# Reviewing a minibinder interface on clostridial HypA

The site on HypA, a hydrogenase maturation factor from Clostridia, poses a problem of mixed chemistry. It spans an exposed strand edge, greasy helix faces and loops where aromatic and charged side chains sit together. A binder must cover the nonpolar parts while replacing the hydrogen bonds that the polar parts would otherwise make with water. All structures and binding effects here are computed, not measured, and may be mistaken.

Target sequence: MHELALAQQLLQVVEQTARANRLKNVVEIKIVVGEMMAVVPEALEFSFQVISQNTVAQGAKLVIEEQQALNACPQCQETYPWLEYGYRCPSCSHLGGKIIQGRDFYIDYIEGDEASSDKS

Starting binder sequence: QKNKKKKKKKNLLLLLLMLKMLKIMFKKVLEILKKQGDDEEYEEQVKIAEKDFKEMEEELKEKIEKAKKQ

Structure prediction before any mutation:
């Protein structure tokens, strides 16, 4: 189950980040998921909700931004949807380039409440 | 008191997972390319995809090694 594995790794990163920033709870987590990762957002959200129970991230809202897979033409510099055209530029027919986005998975931000201290 | 922390965080565990997923992504790329064109263009696009994914693999391995130094 690929969404469960992603959710487990995401939770570990969220917990590490919350600890490092002294957050007592996490309210919202925004992630960017590349189209090439083939993630079903609802499945990822559900998996995360389940595994985050009894953690600092319990009840946190998971905001998922899907990022389109794009190729960039090395001849005319046009960017275009990779899923539709592959490595062939629709404008100049050049065959080449590389996928410049849509193959990644990362945390944009984590929002939470800071732990209280007398150092305020 | 709410704090928003922007983190574009390198994480070893996510990077390792992404490295594993490269093979799955590459197989999907080949399936998509097969549907798009004739056999001659397909073979050329596969060569481009192989180079593209090899470079991505190398970039991921560099990020993983950098993350291990943390």

The 70-residue binder lays a lysine-rich N-terminal segment along the target's strand from Asp108 to Gly112. Its first helix runs from the target's N-terminal helix past Met37 to Trp82, and its second crosses the target's Tyr87 and Arg103. Each trial makes one or more swaps in the reference, meaning the best design so far, and is judged against it.

## 1. M18Y

The binder's Met18, in the first helix, rests against the target's Asp104. Variant M18Y shows no real change in predicted affinity, so the reference stays.

Tyrosine keeps that contact, leans on the target's Arg103 and hydrogen-bonds to its backbone. Meanwhile the binder's N-terminal segment loses backbone bonds to the target's Asp108, Ile110 and Gly112 and finds one to Glu114. The local gain may be offset by that rearrangement, or may simply be worth little.

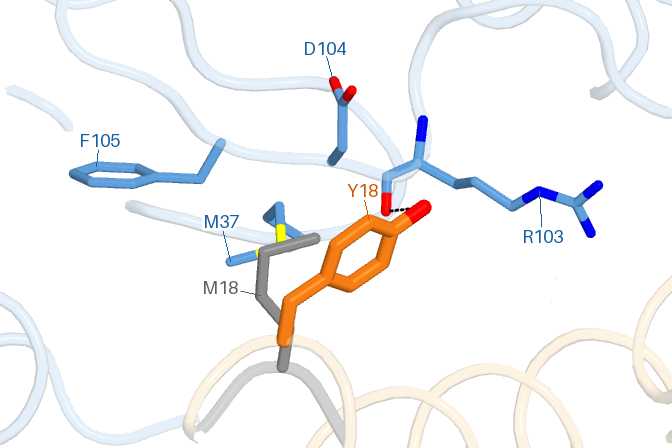
M18Y beside the target's Met37, Arg103, Asp104 and Phe105, with the old side chain gray, the new one orange and target residues blue. Each close-up shows one of several predicted models, with close polar atoms joined by dashes; some don't hold up in repeat predictions, and the text doesn't count them.

## 2. K6T

The binder's Lys6, in the loop after the short opening strand, lies against the target's Tyr109. The K6T swap is predicted to leave affinity intact, and it is not kept.

Threonine contacts the target's Asn21 and Ile110 and takes over the backbone pairing with Ile110 from the binder's Lys5, which now meets Tyr109. The segment appears to slide along the strand edge, trading one arrangement for a comparable one.

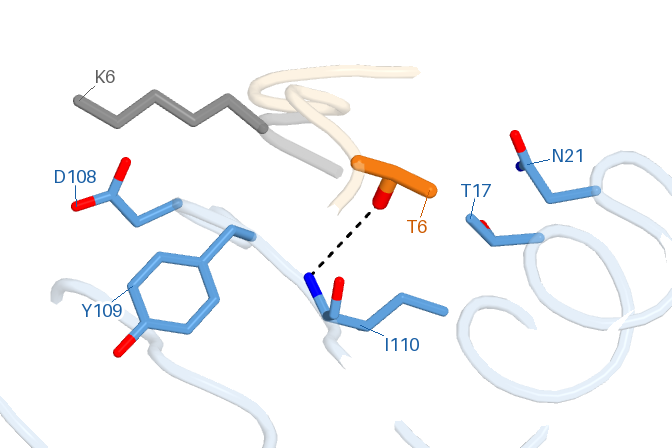
K6T with the target's Thr17, Asn21, Asp108, Tyr109 and Ile110.

## 3. M21Q

The binder's Met21, in the first helix, touches the target's His2 and Met37. With M21Q in place, the binder is expected to bind about the same, and methionine stays.

Glutamine holds on to the target's Met37 but loses His2. It is similar in length to methionine and much more polar, which suggests that this position does not depend on a strictly hydrophobic side chain.

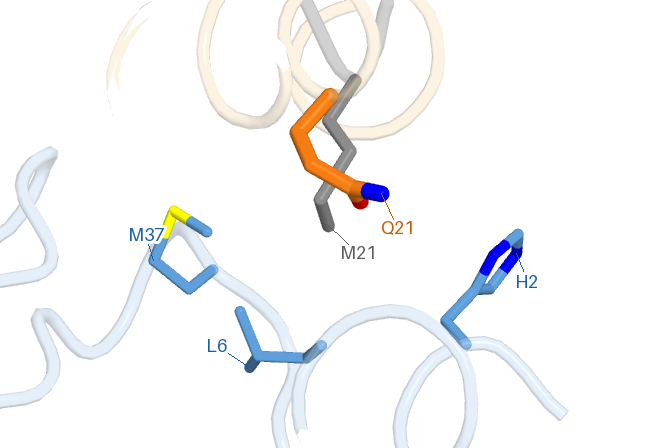
M21Q with the target's His2, Leu6 and Met37.

## 4. K4I + D52W

The binder's Lys4 lies against the target's Tyr109 and Glu111. The binder's Asp52, in the second helix, hydrogen-bonds to the target's Tyr87 and the backbone of Ile99, touches Lys98 and forms a salt bridge with Arg103. The model estimates that K4I + D52W greatly diminishes binding, and both swaps are dropped.

The variant cannot be placed reliably on the target, so there are no new contacts to read. Replacing a small, well-paired carboxylate with a bulky indole is the likelier cause, though a contribution from K4I cannot be excluded.

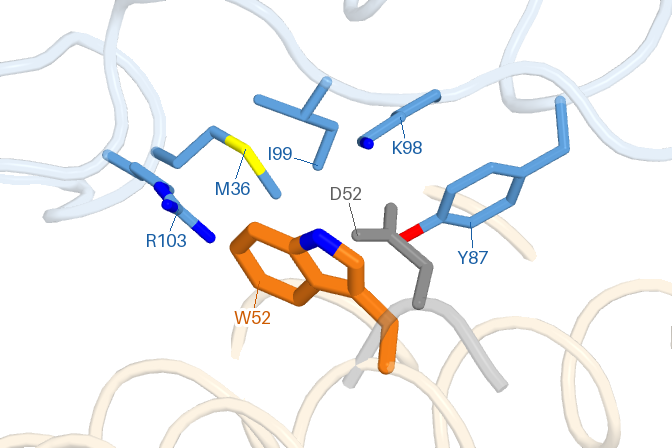
D52W with the target's Met36, Tyr87, Lys98, Ile99 and Arg103.

## 5. G37R

The binder's Gly37, in the loop between the helices, makes no lasting contact with the target. The G37R variant is predicted to bind more strongly and becomes the reference.

Arginine hydrogen-bonds to the backbone of the target's Tyr85, while the binder's Gln36 gives up its bond to the backbone of Leu83. The benefit could come from the new bond, from positive charge near the target's Glu84, or from replacing a flexible glycine.

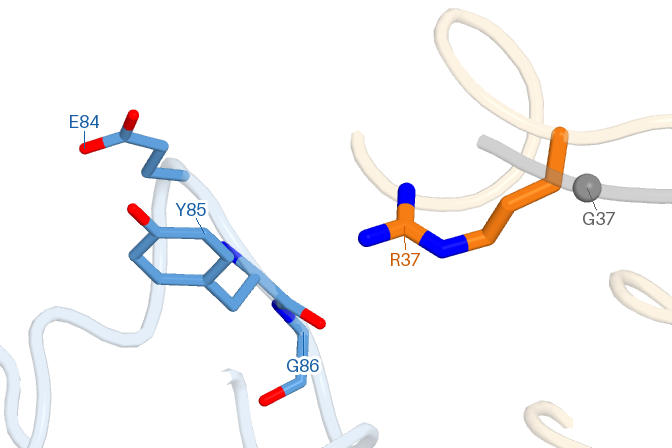
G37R with the target's Glu84, Tyr85 and Gly86.

## 6. Q1N

The binder's Gln1 has no persistent partner on the target. For variant Q1N, computed affinity is essentially unchanged, and the reference stands.

Asparagine finds no partner either, as might be expected when an amide is shortened at a free chain end. The bond from the binder's Gln36 to the target's Leu83 returns without evident benefit.

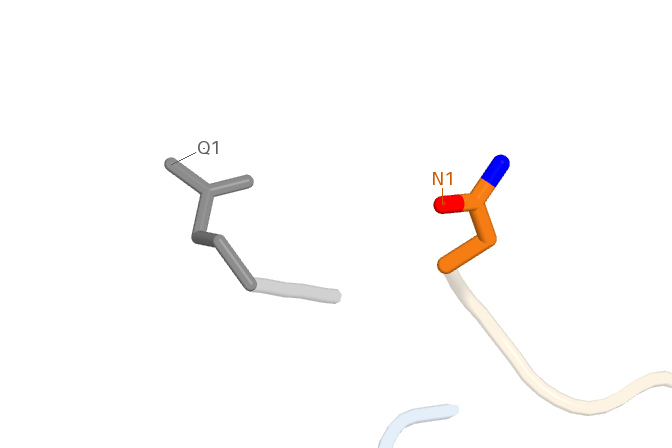
Q1N, with the old binder laid onto the new pose and no target residue near enough to draw.

## 7. L17Y + D52Y

The binder's Leu17 sits against Leu6 and Gln9 of the target's N-terminal helix, and its Asp52 links the target's Tyr87, Ile99 and Arg103. The L17Y + D52Y pair severely compromises predicted affinity and is discarded.

The binder's Tyr17 keeps the old contacts, adds the target's Ala5 and hydrogen-bonds to His2. Its Tyr52 lies against the target's Tyr87 and bonds to the backbone of Gly96 and Gly97, but the aspartate's polar links are gone. The binder's Glu59 now pairs with the target's Arg103, while its Lys10 loses a salt bridge to Asp104.

Neither swap is isolated. Still, this trial and trial 4 both put an aromatic ring at position 52, suggesting that a small acid suits this spot and that new hydrogen bonds nearby cannot replace it.

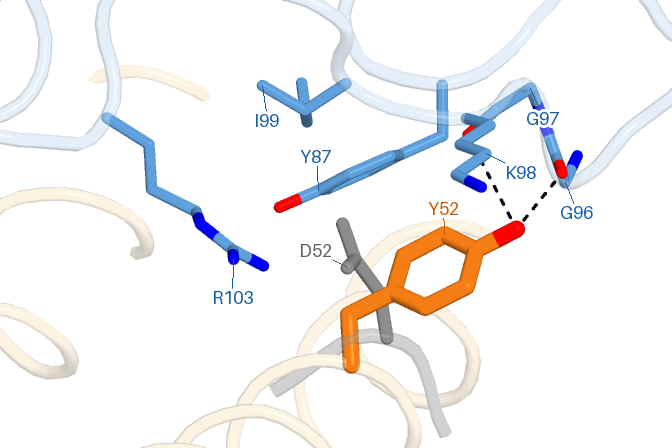
D52Y with the target's Tyr87, Gly96, Gly97, Lys98, Ile99 and Arg103.

## 8. N3I + K5M

In the current reference, the binder's Asn3 hydrogen-bonds to the target's Glu114, and its Lys5 lies against the target's Asn21 and Leu23. With N3I + K5M in place, the binder is expected to bind better. This becomes the reference, with G37R carried forward.

The segment shifts register. The binder's Ile3 now occupies the patch formed by the target's Asn21, Leu23 and Ile110, pairing with the backbone of Ile110. Its Met5 contacts the target's Thr17 and Ile107 and pairs with the backbone of Asp108. On the binder's part, Gln1 also pairs with the target's Gly112, and Lys4 forms a salt bridge with Asp108, although the first helix loses some contact with the target's Gln9 and Val13.

Alternate side chains of a strand point the same way, so these two probably give it a hydrophobic face that fits between the target's helix and sheet. The credit belongs to the pair.

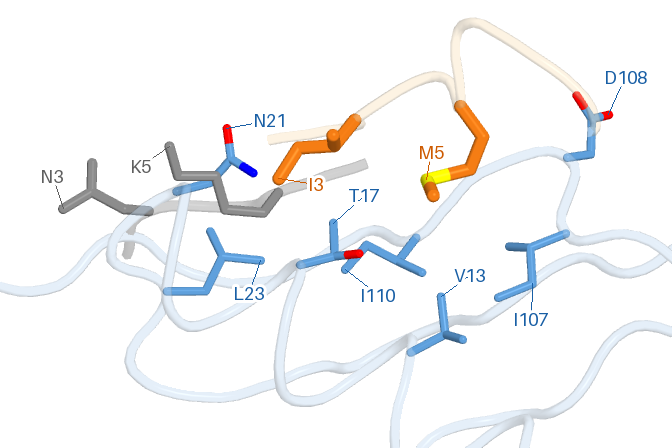
N3I and K5M, with the old binder laid onto the new pose, beside the target's Thr17, Asn21, Leu23, Ile107, Asp108 and Ile110.

## 9. K8L + A49K

The binder's Lys8 lies along the target's Tyr106, and its Ala49, in the second helix, sits against the target's Tyr87. The model estimates that K8L + A49K sharply weakens binding, so neither is kept.

No trustworthy bound arrangement emerges. A long, charged lysine may not fit where alanine's methyl group meets the ring, but the two swaps cannot be separated here.

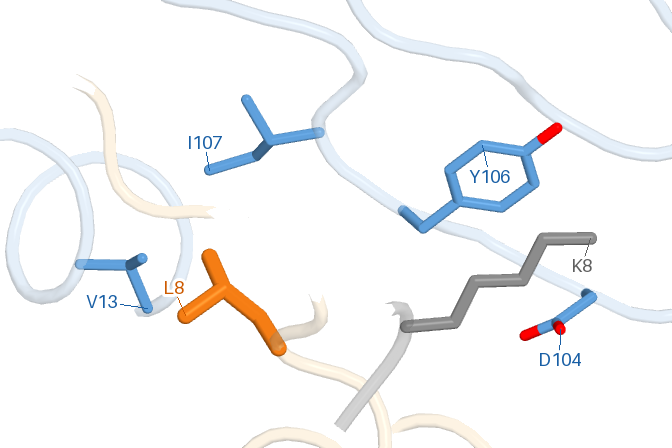
K8L, with the variant laid onto the earlier design's pose, beside the target's Val13, Asp104, Tyr106 and Ile107.

## 10. K6T + L14F

The binder's Lys6 now has no regular target contact, and its Leu14 touches the target's Phe105. The K6T + L14F variant is predicted to bind about as strongly as the reference, which stays.

Threonine also goes without a partner. Phenylalanine keeps the target's Phe105 and reaches Leu6 and Gln9. There seems to be room for a ring here, though the broader contact brings no apparent reward.

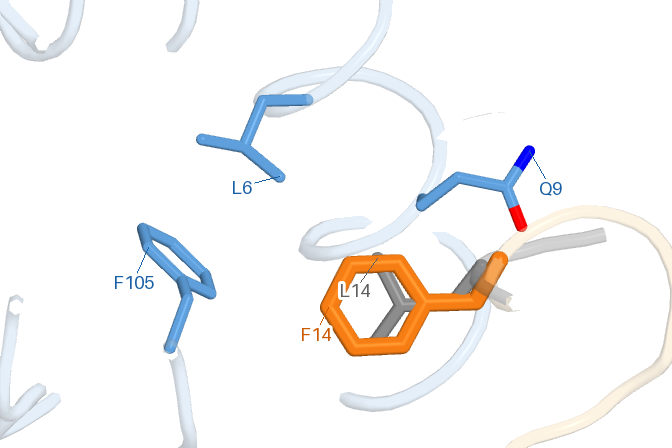
L14F with the target's Leu6, Gln9 and Phe105.

## 11. I48V

The binder's Ile48, in the second helix, covers the target's Tyr87, Leu95 and Gly96. Variant I48V leaves modelled affinity about level and is not adopted.

Valine reaches the same residues. A branched hydrophobic side chain is retained, and isoleucine's extra carbon probably adds little.

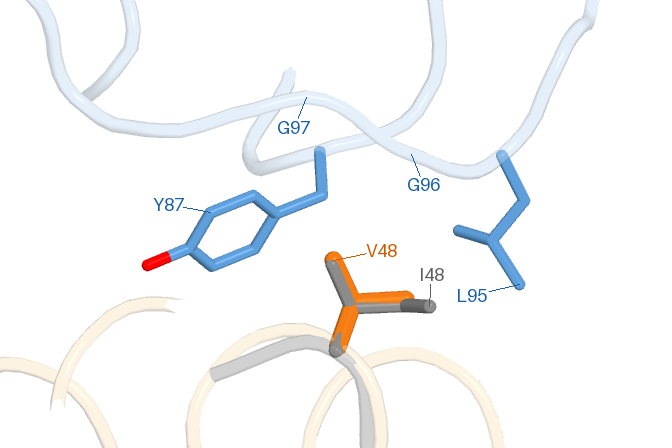
I48V with the target's Tyr87, Leu95, Gly96 and Gly97.

## 12. Q1N + L14F

Since the register shift, the binder's Gln1 touches the target's Leu23 and Glu114 and pairs with the backbone of Gly112. The binder's Leu14 meets the target's Phe105. The Q1N + L14F pair is predicted to spare affinity, and the reference holds.

Asparagine retains only the backbone pairing, while phenylalanine contacts the target's Gln9 and Phe105. Backbone bonds need no particular side chain, which may explain the tolerance at position 1.

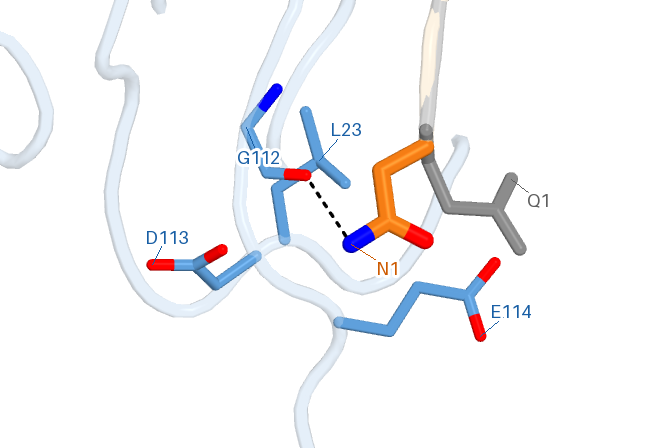
Q1N with the target's Leu23, Gly112, Asp113 and Glu114.

## 13. K10T

The binder's Lys10, just before the first helix, forms a salt bridge with the target's Asp104 and hydrogen-bonds to the backbone of Phe105. With K10T in place, the binder is expected to bind worse, so lysine stays.

Threonine makes no lasting contact, and a new touch between the binder's Asn11 and the target's Val13 does not compensate. This lone swap suggests that the position needs lysine's reach and positive charge.

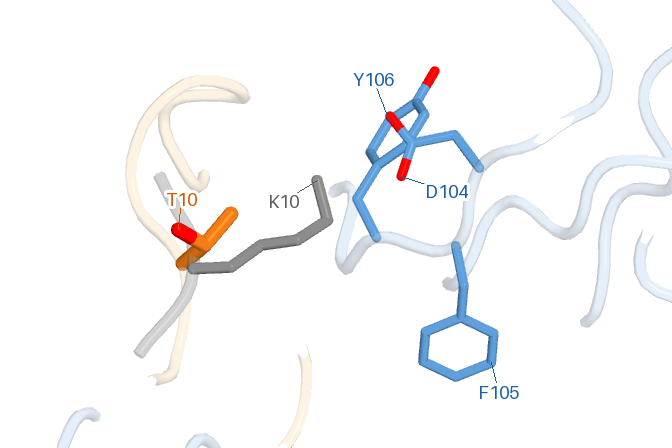
K10T with the target's Asp104, Phe105 and Tyr106.

## 14. E55A

The binder's Glu55, in the second helix, only grazes the target's Lys98 in the reference. The model estimates that E55A does not appreciably change binding, and it is not kept.

Alanine is out of contact, and the binder's Leu14 also drifts from the target's Phe105. The glutamate formed a salt bridge in the starting design, but such a changeable, peripheral pairing is probably worth little.

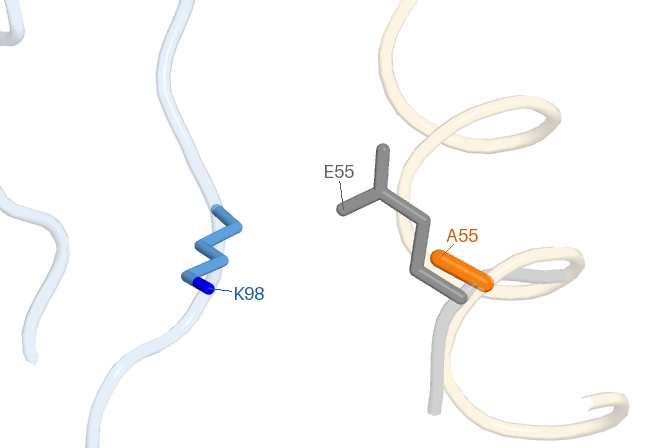
E55A with the target's Lys98.

## 15. Q1N + K2R

The binder's Gln1 meets the target's Leu23, Gly112 and Glu114, and its Lys2 lies against the target's Tyr109. The Q1N + K2R variant is computed to bind as strongly as the reference, without displacing it.

Asparagine bonds to the target's Glu114. Arginine touches the target's Val27, Glu111 and Gly112 and forms a salt bridge with Asp113. The binder's Ile3 moves its backbone pairing from the target's Ile110 to Gly112, so the new contacts may merely replace those lost as the strand slides.

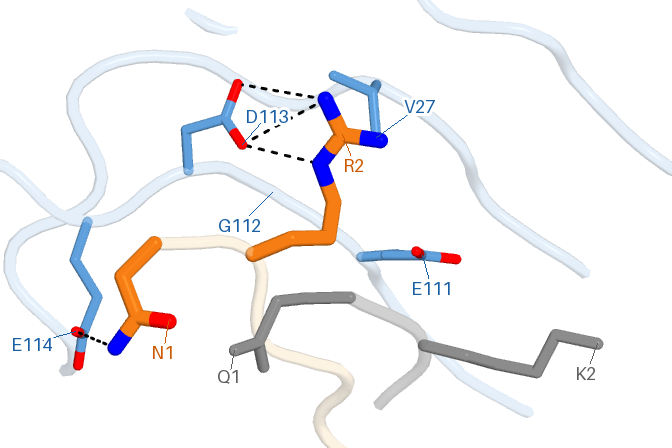
Q1N and K2R, with the old binder laid onto the new pose, beside the target's Val27, Glu111, Gly112, Asp113 and Glu114.

## 16. R37K + I48V

The binder's Arg37 bonds to the backbone of the target's Tyr85, and its Ile48 covers the target's Tyr87, Leu95 and Gly96. Variant R37K + I48V brings no clear change in predicted affinity and is set aside.

Valine keeps its contacts, while lysine only brushes the target's Glu84 and Tyr85. Since I48V alone makes little difference, arginine's hydrogen bond looks dispensable. Positive charge, or simply the absence of glycine, may better explain trial 5.

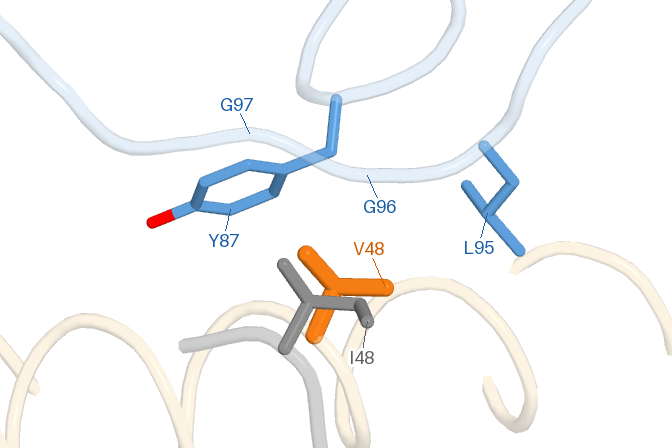
I48V with the target's Tyr87, Leu95, Gly96 and Gly97.

## 17. K2R + I48V

The binder's Lys2 rests on the target's Tyr109, and its Ile48 on the target's Tyr87, Leu95 and Gly96. The K2R + I48V pair preserves modelled affinity, leaving the reference in place.

Valine behaves as before. Arginine again pairs with the target's Asp113 as the strand slides toward Glu114. The shift recurs without Q1N, which points to arginine as its cause, and again the exchange appears even.

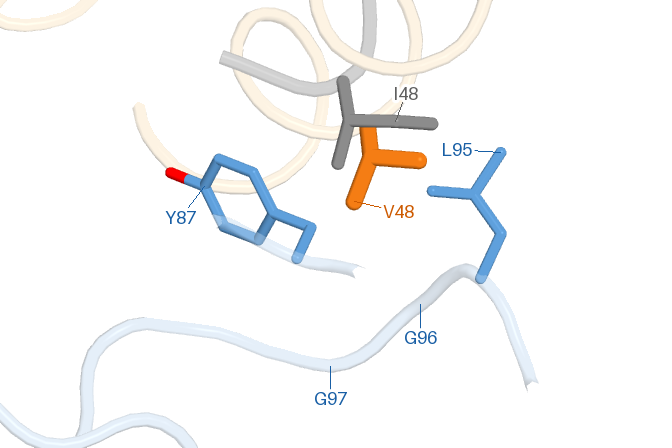
I48V beside the target's Tyr87, Leu95, Gly96 and Gly97.

## 18. Q1N

The binder's Gln1, now in contact with the target's Leu23, Gly112 and Glu114, is swapped alone. With Q1N in place, the binder is expected to bind much the same, and glutamine stays.

Asparagine keeps the pairing with the target's Gly112 and hydrogen-bonds to Glu114 but loses Leu23. The binder's Ile3 also loses side-chain contact with the target's Ile110. Either amide seems to serve.

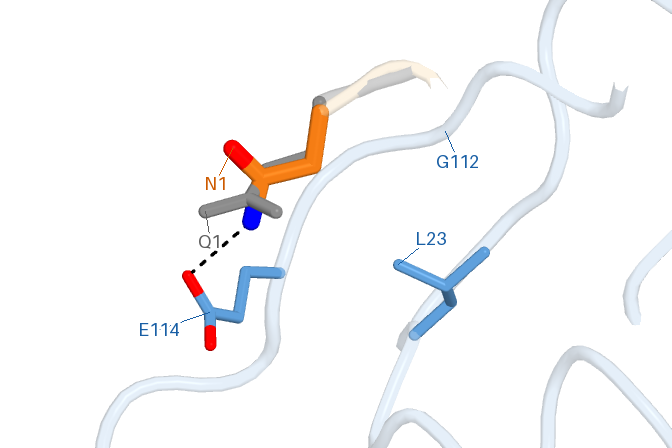
Q1N with the target's Leu23, Gly112 and Glu114.

## 19. A49Y

The binder's Ala49 sits directly against the target's Tyr87. The model estimates that A49Y greatly reduces binding, and it is discarded.

Tyrosine still touches the target's Tyr87, but distant contacts change. The binder's Lys4 and Lys10 lose their salt bridges to the target's Asp108 and Asp104, and its first helix makes new contacts with the target's Gln9, Val13 and Ile107. The ring probably wedges the binder out of its earlier seating. This lone swap also supports crowding as an explanation for the A49K variant.

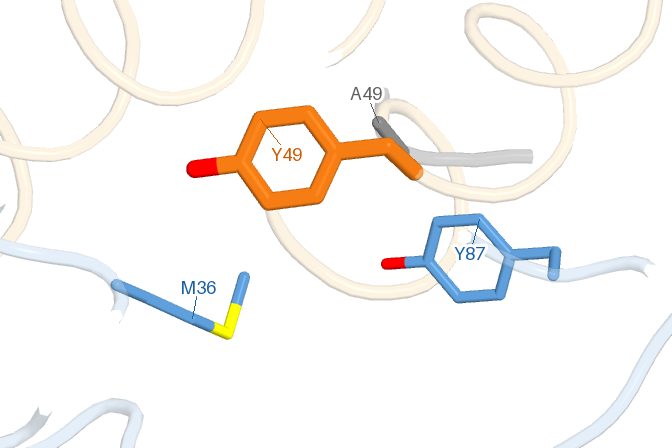
A49Y, with the old binder laid onto the new pose, beside the target's Met36 and Tyr87.

## The resulting design

The best design is the reference from trial 8, carrying N3I + K5M + G37R. It is predicted to bind far better than the start, with a confidently modelled interface.

Final binder sequence: QKIKMKKKKKNLLLLLLMLKMLKIMFKKVLEILKKQRDDEEYEEQVKIAEKDFKEMEEELKEKIEKAKKQ

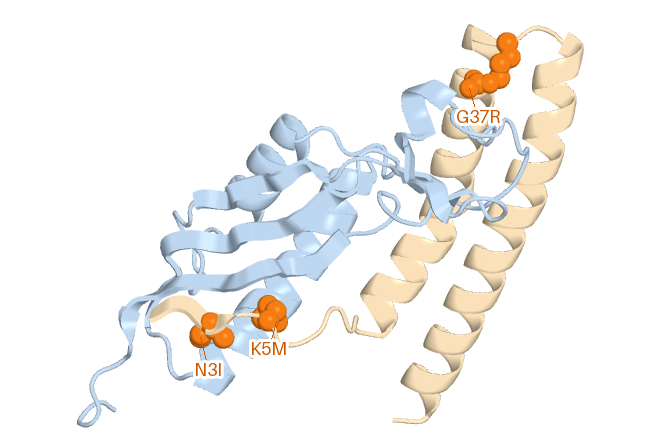
The final complex, with the target pale blue, the binder pale orange and side chains that differ from the start as orange spheres.

## What the predictions favor on this target

Along the target's strand edge, the predictions favor backbone pairing supported by hydrophobic side chains at binder positions 3 and 5, facing the target's Leu23, Ile110 and Ile107. They favor lysine at binder position 10 for the target's Asp104, and arginine or lysine over glycine at position 37, near the target's Glu84 and Tyr85.

Around the target's Tyr87, the modelled fit calls for a small residue at binder position 49 and accepts isoleucine or valine at 48. Aspartate is best kept at 52, paired with the target's Tyr87 and Arg103, although the evidence comes only from double swaps. The binder's Met25, Val29, Ile32 and Leu33 cover the target's Met36, Met37 and Trp82, but remain untested.

Binder positions 1, 2, 6, 14, 18, 21 and 55 tolerate the swaps tried, with no predicted gain. The changes to avoid are bulk at 49, an aromatic ring at 52 and a short, neutral residue at 10.